# An antibody Fv against a Corynebacterium flavodoxin domain

The binder covers a patch of surface loops, flanked by helices and strand residues, on a flavodoxin domain-containing protein from Corynebacterium. The structures here are predictions, and every statement about binding is inferred from them, with nothing measured.

Target: MKSVIITESYFGNTATIAEELAAGLTDAGAEATVLTAEDALNGPGSSADLVILAAPTHNMGLPTEKTRAQATEKGAGRGSGAGVREWIDAASGSDARIIAVSTTTGGFMAGSAAKAAVKALKKKGVTADRGEDFTVTDVPGPLAEGEKERARAWARTLL

Starting design: VH: EVQLQQSGAELVKPGASVKLSCKASGYTLTNTKVYWVKQRPGQGPEWIGEIDTADDDTKFNEKFKSKATLTVDKSSSTAYIQLSSLTSEDSAVYYCSSVRYSFYLSRLYYYWGQGTTLTVSS VL: DVVMTQTPKFLLVSAGDRVTITCKASQSVDRYVAWYQQKPGQSPKLLIYYASRRYTGVPDRFTGSGYGTDFTFTISAVQAEDLAVYFCQQGKSYPLTFGGGTKLEIK

Predicted starting complex, target first:
């Protein structure tokens, strides 16, 4: 089984989750590759059986050009012009299983980039499932205790 | 000033329907979640359900799924709950609340309306 | 549904006393617990979310802790204005559910 994790990250938390997901898929016997959304958009199409979209939650949803600029103002590294929202905008029908996950500041009181991604894909006629939300303690992080381990364990269950 | 203004008290007959409103002022109900809560005197609150204003997705407590309908008019920043087939068990205070997280300010914004008293009486 | 069992139901204390209220969830809710204060005739007010984070403007005397199924809310030195009903809420699993409440009275 081939899998790809397509990620967008500004403070490293979502990138860390993506690496843990890849490790969990590898633990379960899958091939797992992590790409930035920008690299996925600029490269050849994917033949993966499983695609995981991993994005941080900005203002209850997916990052936008405006919130990416805000991440830079808050000390993030160079922001990308393209992220998961842009990957979804370019998406077309696919036989791949698509799952969306996100990092977020907390449970029922926080939004979810994963939920936003699934809805955006549905509007394009592309089926996707909402996966897990992983908690950050603050905007720059760190991830809440145990979330890396939870991500790896959850990924083992996907096969 | 930011607040949620709920519609006034309602006195209705059994079997009727009622639509209660919850208007945001000082902000818009975009990229927020709106919760609805029922509270009878001397009892703890009951979560009725929520609506995500980004996509109008709703979640309900199964107890209220056939009783309540949730909507949002984004142009007026007003959330609504419609309660149908009213009985005396529906007499309560109904609260709305809204929640959003500001990425830039690293801040949770959680507001409650003042509540609307619904009385169902013959 | 996740049942939130809140204890005690009533507390009568003196100003300056330490108050402890507990909630036990019927299954793990990780850290997705909030604590509310509701004064007579008012809407609920959020005090604590994510088990231990104080909401903006909430005084330091209010604290929360816990993980999994067991959660604690503490008022370190009760003041007269703390007269209210307090309740927990879990936010992990739908439907979101509340504890039965604890009425706090000050002598």
């Amino acid at each position: 089984m081939k899998s790809v994790i397509i990620t967008e990250s500004y403070f490293g938390n979502t990138a860390t989750i993506a690496e843990e997901l890849a490790a969990g898929l590898t633990d379960a016997g899958a091939e797992a590759t992590v790409l930035t959304a920008e690299d996925a958009l600029n490269g050849p199409g994917s033949s993966a059986d499983l695609v995981i979209l991993a994005a941080p939650t900005h203002n209850m949803g997916l990052p936008t050009e405006k919130t990416r600029a805000q991440a830079t103002e808050k000390g993030a590294g160079r922001g990308s012009g393209a992220g998961v929202r842009e990957w979804i905008d370019a998406a077309s029908g696919s036989d791949a299983r698509i799952i969306a996950v996100s990092t977020t500041t907390g449970g029922f009181m926080a939004g979810s980039a994963a939920k936003a991604a699934v809805k955006a894909l549905k509007k394009k006629g592309v089926t996707a499932d909402r996966g897990e939300d992983f908690t950050v303690t603050d905007v720059p992080g760190p991830l809440a205790e145990g979330e890396k381990e939870r991500a790896r364990a959850w990924a083992r269950t996907l096969l | 000033e930011v607040q949620l203004q709920q519609s006034g008290a309602e006195l209705v007959k059994p079997g009727a329907s009622v639509k209660l409103s919850c208007k945001a002022s000082g902000y818009t109900l975009t990229n927020t979640k709106v919760y609805w809560v029922k509270q009878r005197p001397g009892q703890g609150p009951e979560w009725i359900g929520e609506i995500d204003t980004a996509d109008d997705d709703t979640k309900f407590n199964e107890k209220f799924k056939s009783k309540a309908t949730l909507t949002v008019d984004k142009s007026s920043s007003t959330a609504y709950i419609q309660l149908s087939s009213l009985t005396s068990e529906d007499s309560a205070v109904y609260y709305c609340s809204s929640v959003r997280y500001s990425f830039y300010l690293s801040r949770l914004y959680y507001y409650w309306g003042q509540g609307t008293t619904l009385t169902v009486s013959s | 549904d996740v049942v939130m069992t809140q204890t005690p139901k009533f507390l009568l204390v003196s100003a300056g006393d330490r108050v402890t209220i507990t909630c036990k969830a019927s299954q793990s809710v990780d850290r997705y617990v909030a604590w509310y204060q509701q004064k007579p005739g008012q809407s609920p007010k959020l005090l604590i979310y994510y088990a231990s984070r104080r909401y903006t403007g909430v005084p330091d005397r209010f604290t929360g802790s816990g993980y999994g199924t067991d959660f604690t809310f503490t008022i370190s030195a009760v003041q007269a204005e703390d007269l209210a009903v307090y309740f927990c809420q879990q936010g992990k699993s739908y439907p979101l559910t509340f504890g039965g409440g604890t009425k706090l009275e000050i002598k």

Binder residues carry H: for the heavy chain or L: for the light chain, and unprefixed residues belong to the target. Numbering is sequential along each chain.

At the start, both chains surround Phe108 and Met109, heavy-chain aspartates pair with Lys115, and CDR-H3 reaches toward His58 and Gln70. Each design is built on the running best and compared with it.

## Around Asn59 and Phe108

Glutamine in place of H:Asn31, together with tyrosine in place of H:Phe103, is predicted to weaken binding. H:Asn31, in CDR-H1, only grazes Asn59 and Met60. H:Phe103, in CDR-H3, packs against Phe11, His58, Gln70, Ala71 and Val139, and its backbone hydrogen-bonds to Asn59. The variant has no reliable pose, and the effects of its mutations cannot be separated.

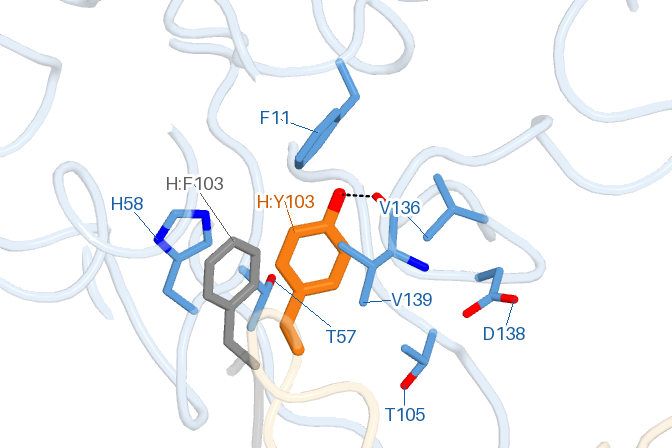
Tyrosine in place of H:Phe103 near Phe11, His58 and Val139, with the old side chain gray, the new one orange and target residues blue. Throughout, dashed lines are the polar contacts of just the one model drawn; the text goes by what most predictions agree on, which may be fewer bonds.

With tryptophan in place of H:Phe103, predicted binding is essentially unchanged. The larger ring keeps most of the packing and the backbone hydrogen bond, trading Phe11 for Asn59. Elsewhere, H:Asp55 gains a salt bridge to Lys119, while H:Tyr35 loses its hydrogen bond to Phe108 and L:Gln89 its packing there. Gains and losses may cancel, and the starting design remains the running best.

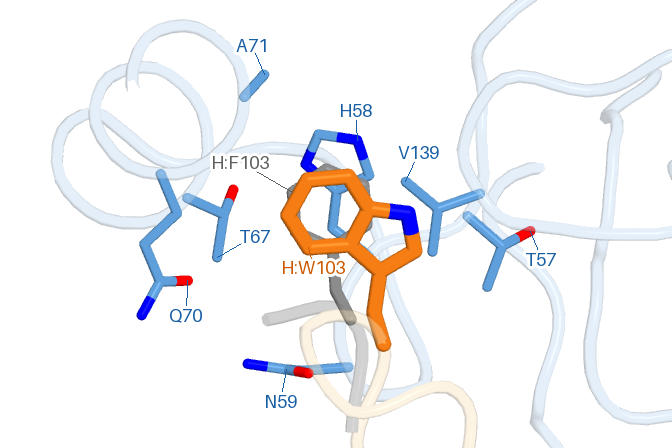
Tryptophan in place of H:Phe103, with His58, Asn59, Gln70 and Val139.

Isoleucine in place of H:Asn31 is predicted to diminish binding. A small polar side chain at the edge of the interface becomes branched and hydrophobic, and the complex can no longer be modelled with confidence. Asparagine's faint contacts do not explain the loss.

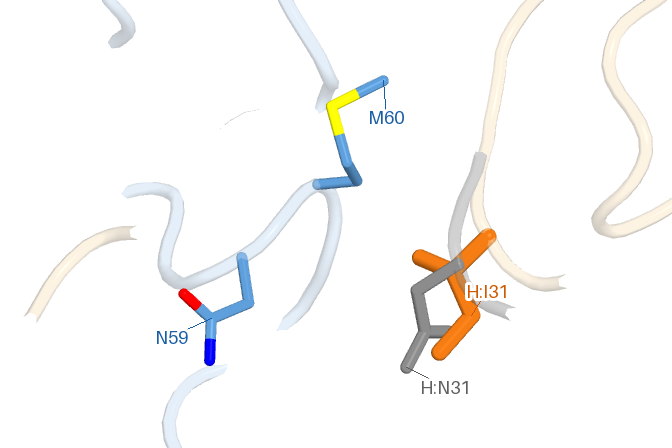
Isoleucine in place of H:Asn31, beside Asn59 and Met60.

Leucine in place of L:Gln89 is predicted to weaken binding sharply. This CDR-L3 glutamine packs against Phe108, so a hydrophobic replacement looks reasonable, yet no dependable pose emerges. The position usually lies where the variable domains meet, and glutamine's shape or polarity may help organize that junction.

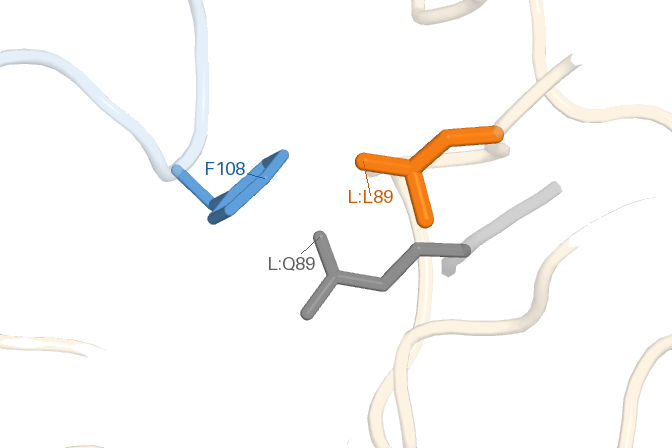
Leucine in place of L:Gln89, next to Phe108.

Valine in place of H:Asn31 reduces predicted binding and leaves the pose uncertain. Since valine and isoleucine both branch close to the backbone and lack an amide, the cost may lie in loop shape or solvation more than in the light touch on Asn59 and Met60.

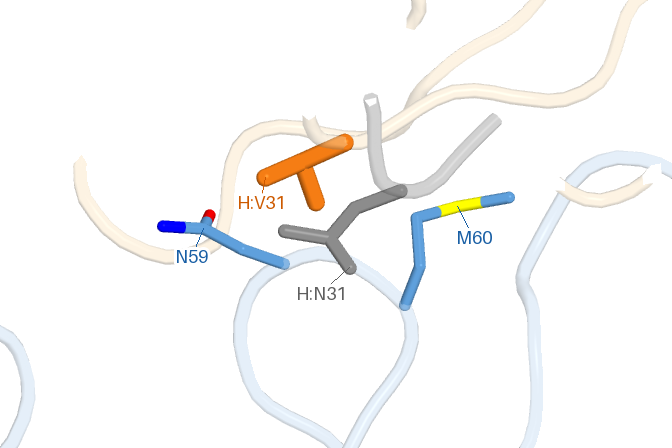
Valine in place of H:Asn31, beside Asn59 and Met60.

Histidine in place of H:Phe103 is predicted to weaken binding. The smaller, more polar ring may not reproduce phenylalanine's packing against His58, Ala71 and Val139, but without a trustworthy pose its contacts are unknown.

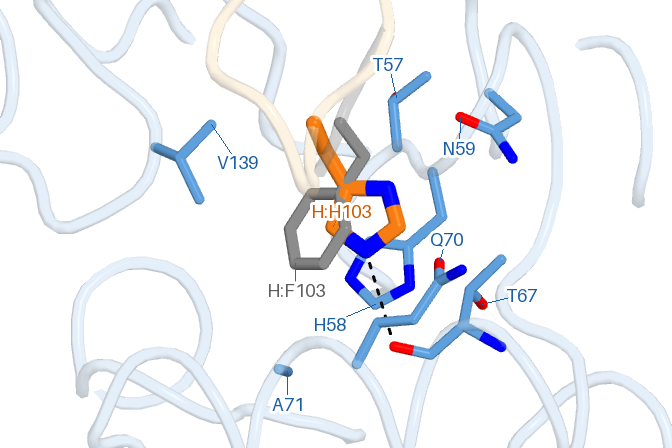
Histidine in place of H:Phe103, with His58, Gln70, Ala71 and Val139.

With tyrosine in place of H:Arg100, predicted binding is reduced. The flexible CDR-H3 arginine lies against Met60, and the variant has no convincing pose. A rigid ring may fit poorly with the loop as it is arranged here. The starting design is still the running best.

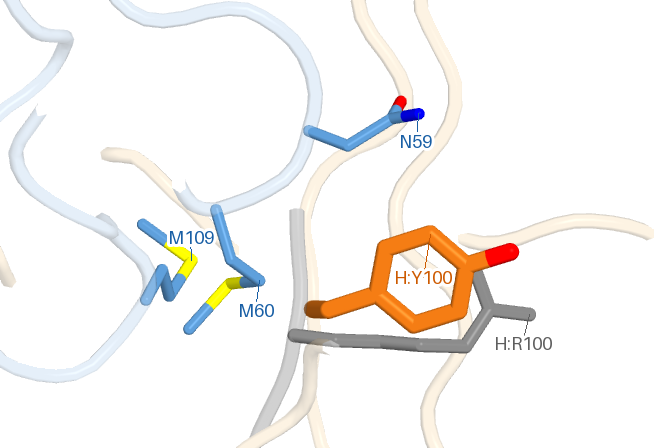
Tyrosine in place of H:Arg100, with Asn59, Met60 and Met109.

## The loop from Thr105 to Met109

Tyrosine in place of L:Arg31 is predicted to strengthen binding. This CDR-L1 arginine has no stable target contact, and tyrosine only brushes Thr105, Thr135 and Val136. The larger change is in CDR-L2, where L:Tyr50 now packs against Thr105 and hydrogen-bonds to it and to the Gly106 backbone. The benefit may therefore be indirect, through better seating of the light chain. This design becomes the running best.

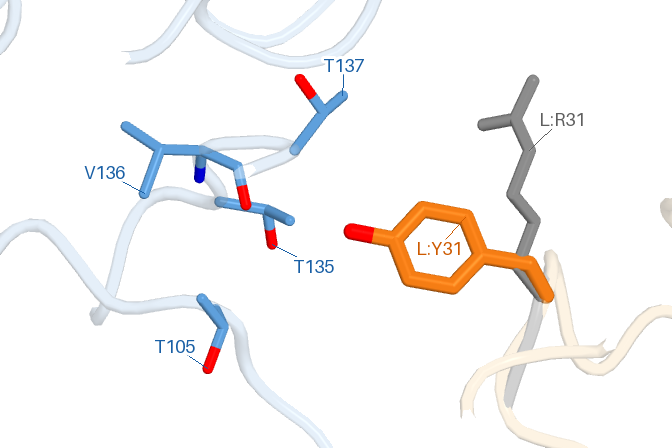
Tyrosine in place of L:Arg31 near Thr105, Thr135 and Val136, with the old binder laid onto the new pose.

Leucine in place of L:Tyr50 is predicted to diminish binding. Leucine cannot make tyrosine's hydrogen bonds to Thr105 and Gly106, and in this setting it finds no lasting contact to replace them. That probably accounts for the loss, and the running best keeps L:Tyr50.

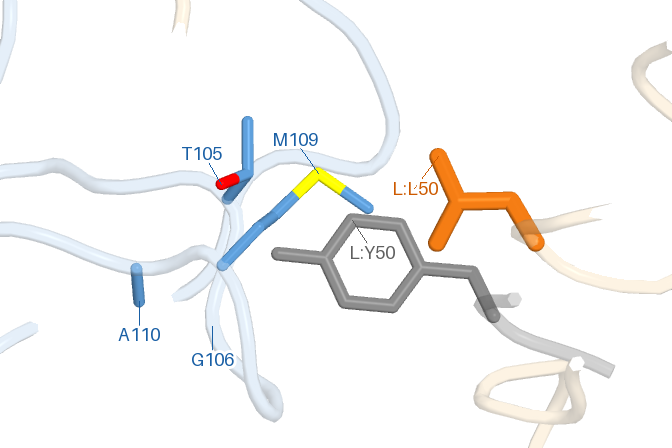
Leucine in place of L:Tyr50, with Thr105, Gly106 and Met109.

Glycine in place of H:Tyr35, combined with histidine in place of L:Tyr49, greatly reduces predicted binding. H:Tyr35, in CDR-H1, packs against Phe108 and hydrogen-bonds to its backbone, while the framework residue L:Tyr49 rests on Met109. No reliable pose remains. Stripping cover from these hydrophobic target residues is a plausible cause, though neither mutation is tested alone.

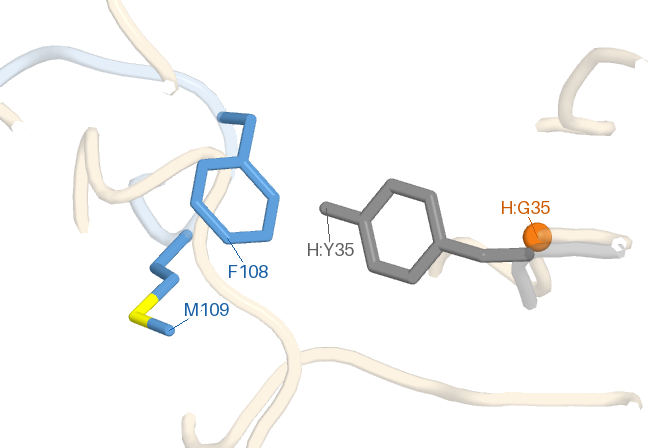
Glycine in place of H:Tyr35 near Phe108 and Met109, with the variant laid onto the earlier design's pose.

## CDR-H3 and the surface from Thr57 to Gln70

Aspartate in place of H:Phe103, along with glycine in place of H:Ser106, is predicted to boost binding. Phenylalanine's broad packing gives way to aspartate resting against Thr57. Serine's hydrogen bond to Lys74 disappears, and glycine just grazes Val139.

Their neighbors shift too: H:Arg100 and H:Ser102 gain hydrogen bonds to Asn59, H:Tyr101 trades Val139 for Thr105, and H:Tyr104 loses its bond to Glu73. Glycine's flexibility and aspartate's small size may let the loop settle differently, but neither can be credited separately. Both enter the running best.

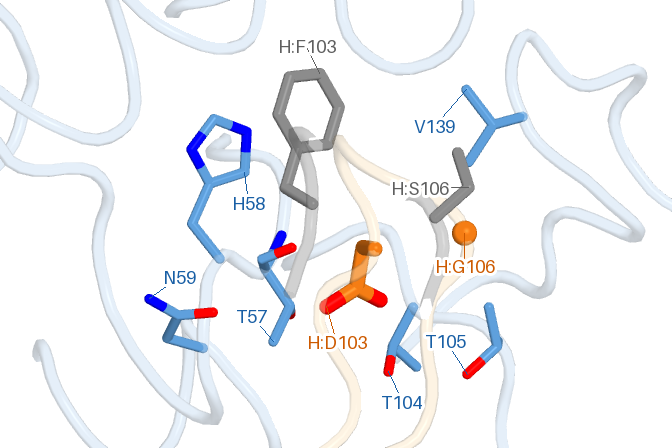
Aspartate in place of H:Phe103 and glycine in place of H:Ser106 near Thr57, Asn59 and Val139, with the old binder laid onto the new pose.

With histidine in place of H:Tyr104, predicted binding is much reduced. Tyrosine now covers much of phenylalanine's former patch, packing against His58, Asn59, Thr67, Gln70 and Ala71 and hydrogen-bonding to Asn59 and Gln70. The variant cannot be placed with confidence. In this background the shorter ring may hold the loop less well, and the running best stays as it is.

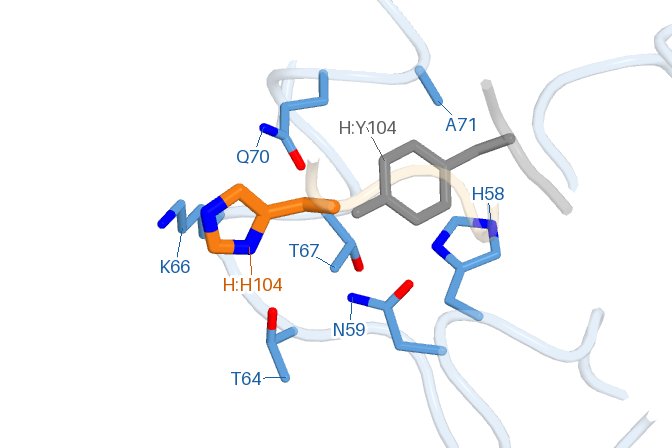
Histidine in place of H:Tyr104 near His58, Thr67 and Gln70, with the variant laid onto the earlier design's pose.

Histidine in place of H:Tyr104, paired with leucine in place of L:Tyr50, is predicted to strengthen binding. Histidine retains the packing on His58, Thr67 and Gln70 and the hydrogen bond to Gln70, which H:Leu105 now also touches. L:Leu50 gives up tyrosine's hydrogen bonds but finds a hydrophobic partner in Met109. Meanwhile, H:Tyr110 and L:Leu46 leave Met109, and H:Lys33 loses a hydrogen bond to the Phe108 backbone.

Each mutation was unfavorable alone, although leucine was tried before CDR-H3 changed. The contacts do not fully explain the reversal, which suggests that these positions depend on their surroundings. The pair joins the running best.

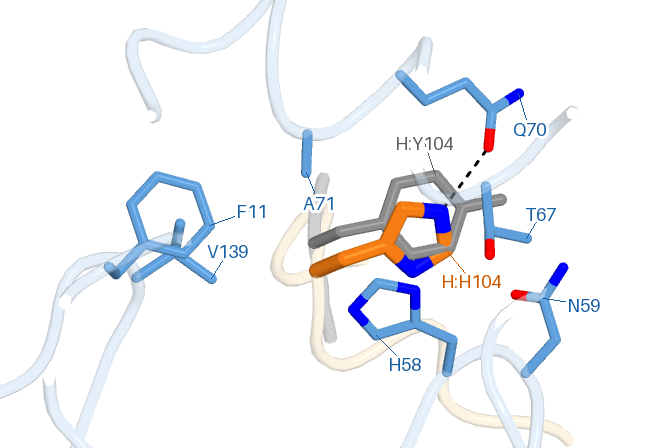
Histidine in place of H:Tyr104, with His58, Thr67 and Gln70.

With tyrosine in place of H:Arg100 in this background, predicted binding is improved. Tyrosine preserves arginine's hydrogen bond to Asn59 and its contact with Met60, and adds packing against Asn59. The same mutation was unfavorable in the starting design, so the intervening changes may have positioned the loop to accept a ring. This design becomes the running best.

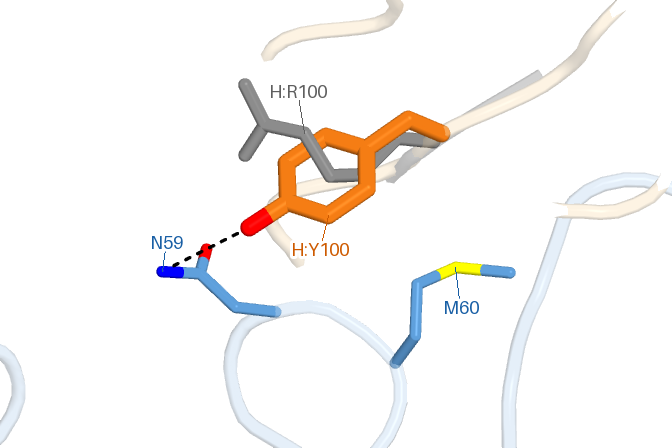
Tyrosine in place of H:Arg100, beside Asn59 and Met60.

## The whole interface

That last design is the best overall, with a confidently modelled interface and predicted binding far stronger than at the start. It carries H:Tyr100, H:Asp103, H:His104, H:Gly106, L:Tyr31 and L:Leu50.

Final design: VH: EVQLQQSGAELVKPGASVKLSCKASGYTLTNTKVYWVKQRPGQGPEWIGEIDTADDDTKFNEKFKSKATLTVDKSSSTAYIQLSSLTSEDSAVYYCSSVYYSDHLGRLYYYWGQGTTLTVSS VL: DVVMTQTPKFLLVSAGDRVTITCKASQSVDYYVAWYQQKPGQSPKLLIYLASRRYTGVPDRFTGSGYGTDFTFTISAVQAEDLAVYFCQQGKSYPLTFGGGTKLEIK

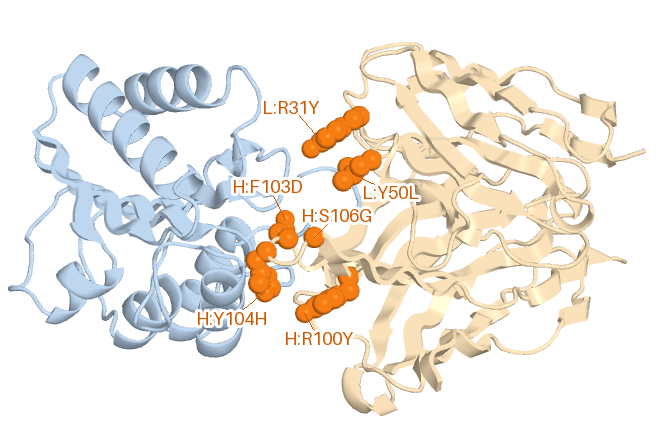
The whole final complex, with the target pale blue, the binder pale orange and side chains that differ from the start as orange spheres.

The predictions favor aromatic and aliphatic cover for Phe108 and Met109. H:Tyr35, H:Tyr110 and L:Leu96 surround the phenylalanine, while H:Val99, H:Tyr101, H:Leu108, L:Tyr49 and L:Leu50 meet the methionine. Acidic side chains at H:52, H:55 and H:57 complement Lys115, and L:Arg53 pairs with Asp138.

Along CDR-H3, they favor side chains that both pack and hydrogen-bond: H:Tyr100 at Asn59 and Met60, H:Asp103 at Thr57 and Thr105, and H:His104 at His58, Thr67 and Gln70. H:Asp103 is supported only alongside H:Gly106, H:His104 only alongside L:Leu50, and H:Tyr100 only after those changes. At the rim, tyrosine is preferred to arginine at L:31.

The predictions argue against branched hydrophobic residues at H:31, leucine at L:89, histidine at H:103 in the original loop, and shrinking H:Tyr35 and L:Tyr49 together. They also caution against assuming that a mutation keeps its effect once other parts of the interface have changed.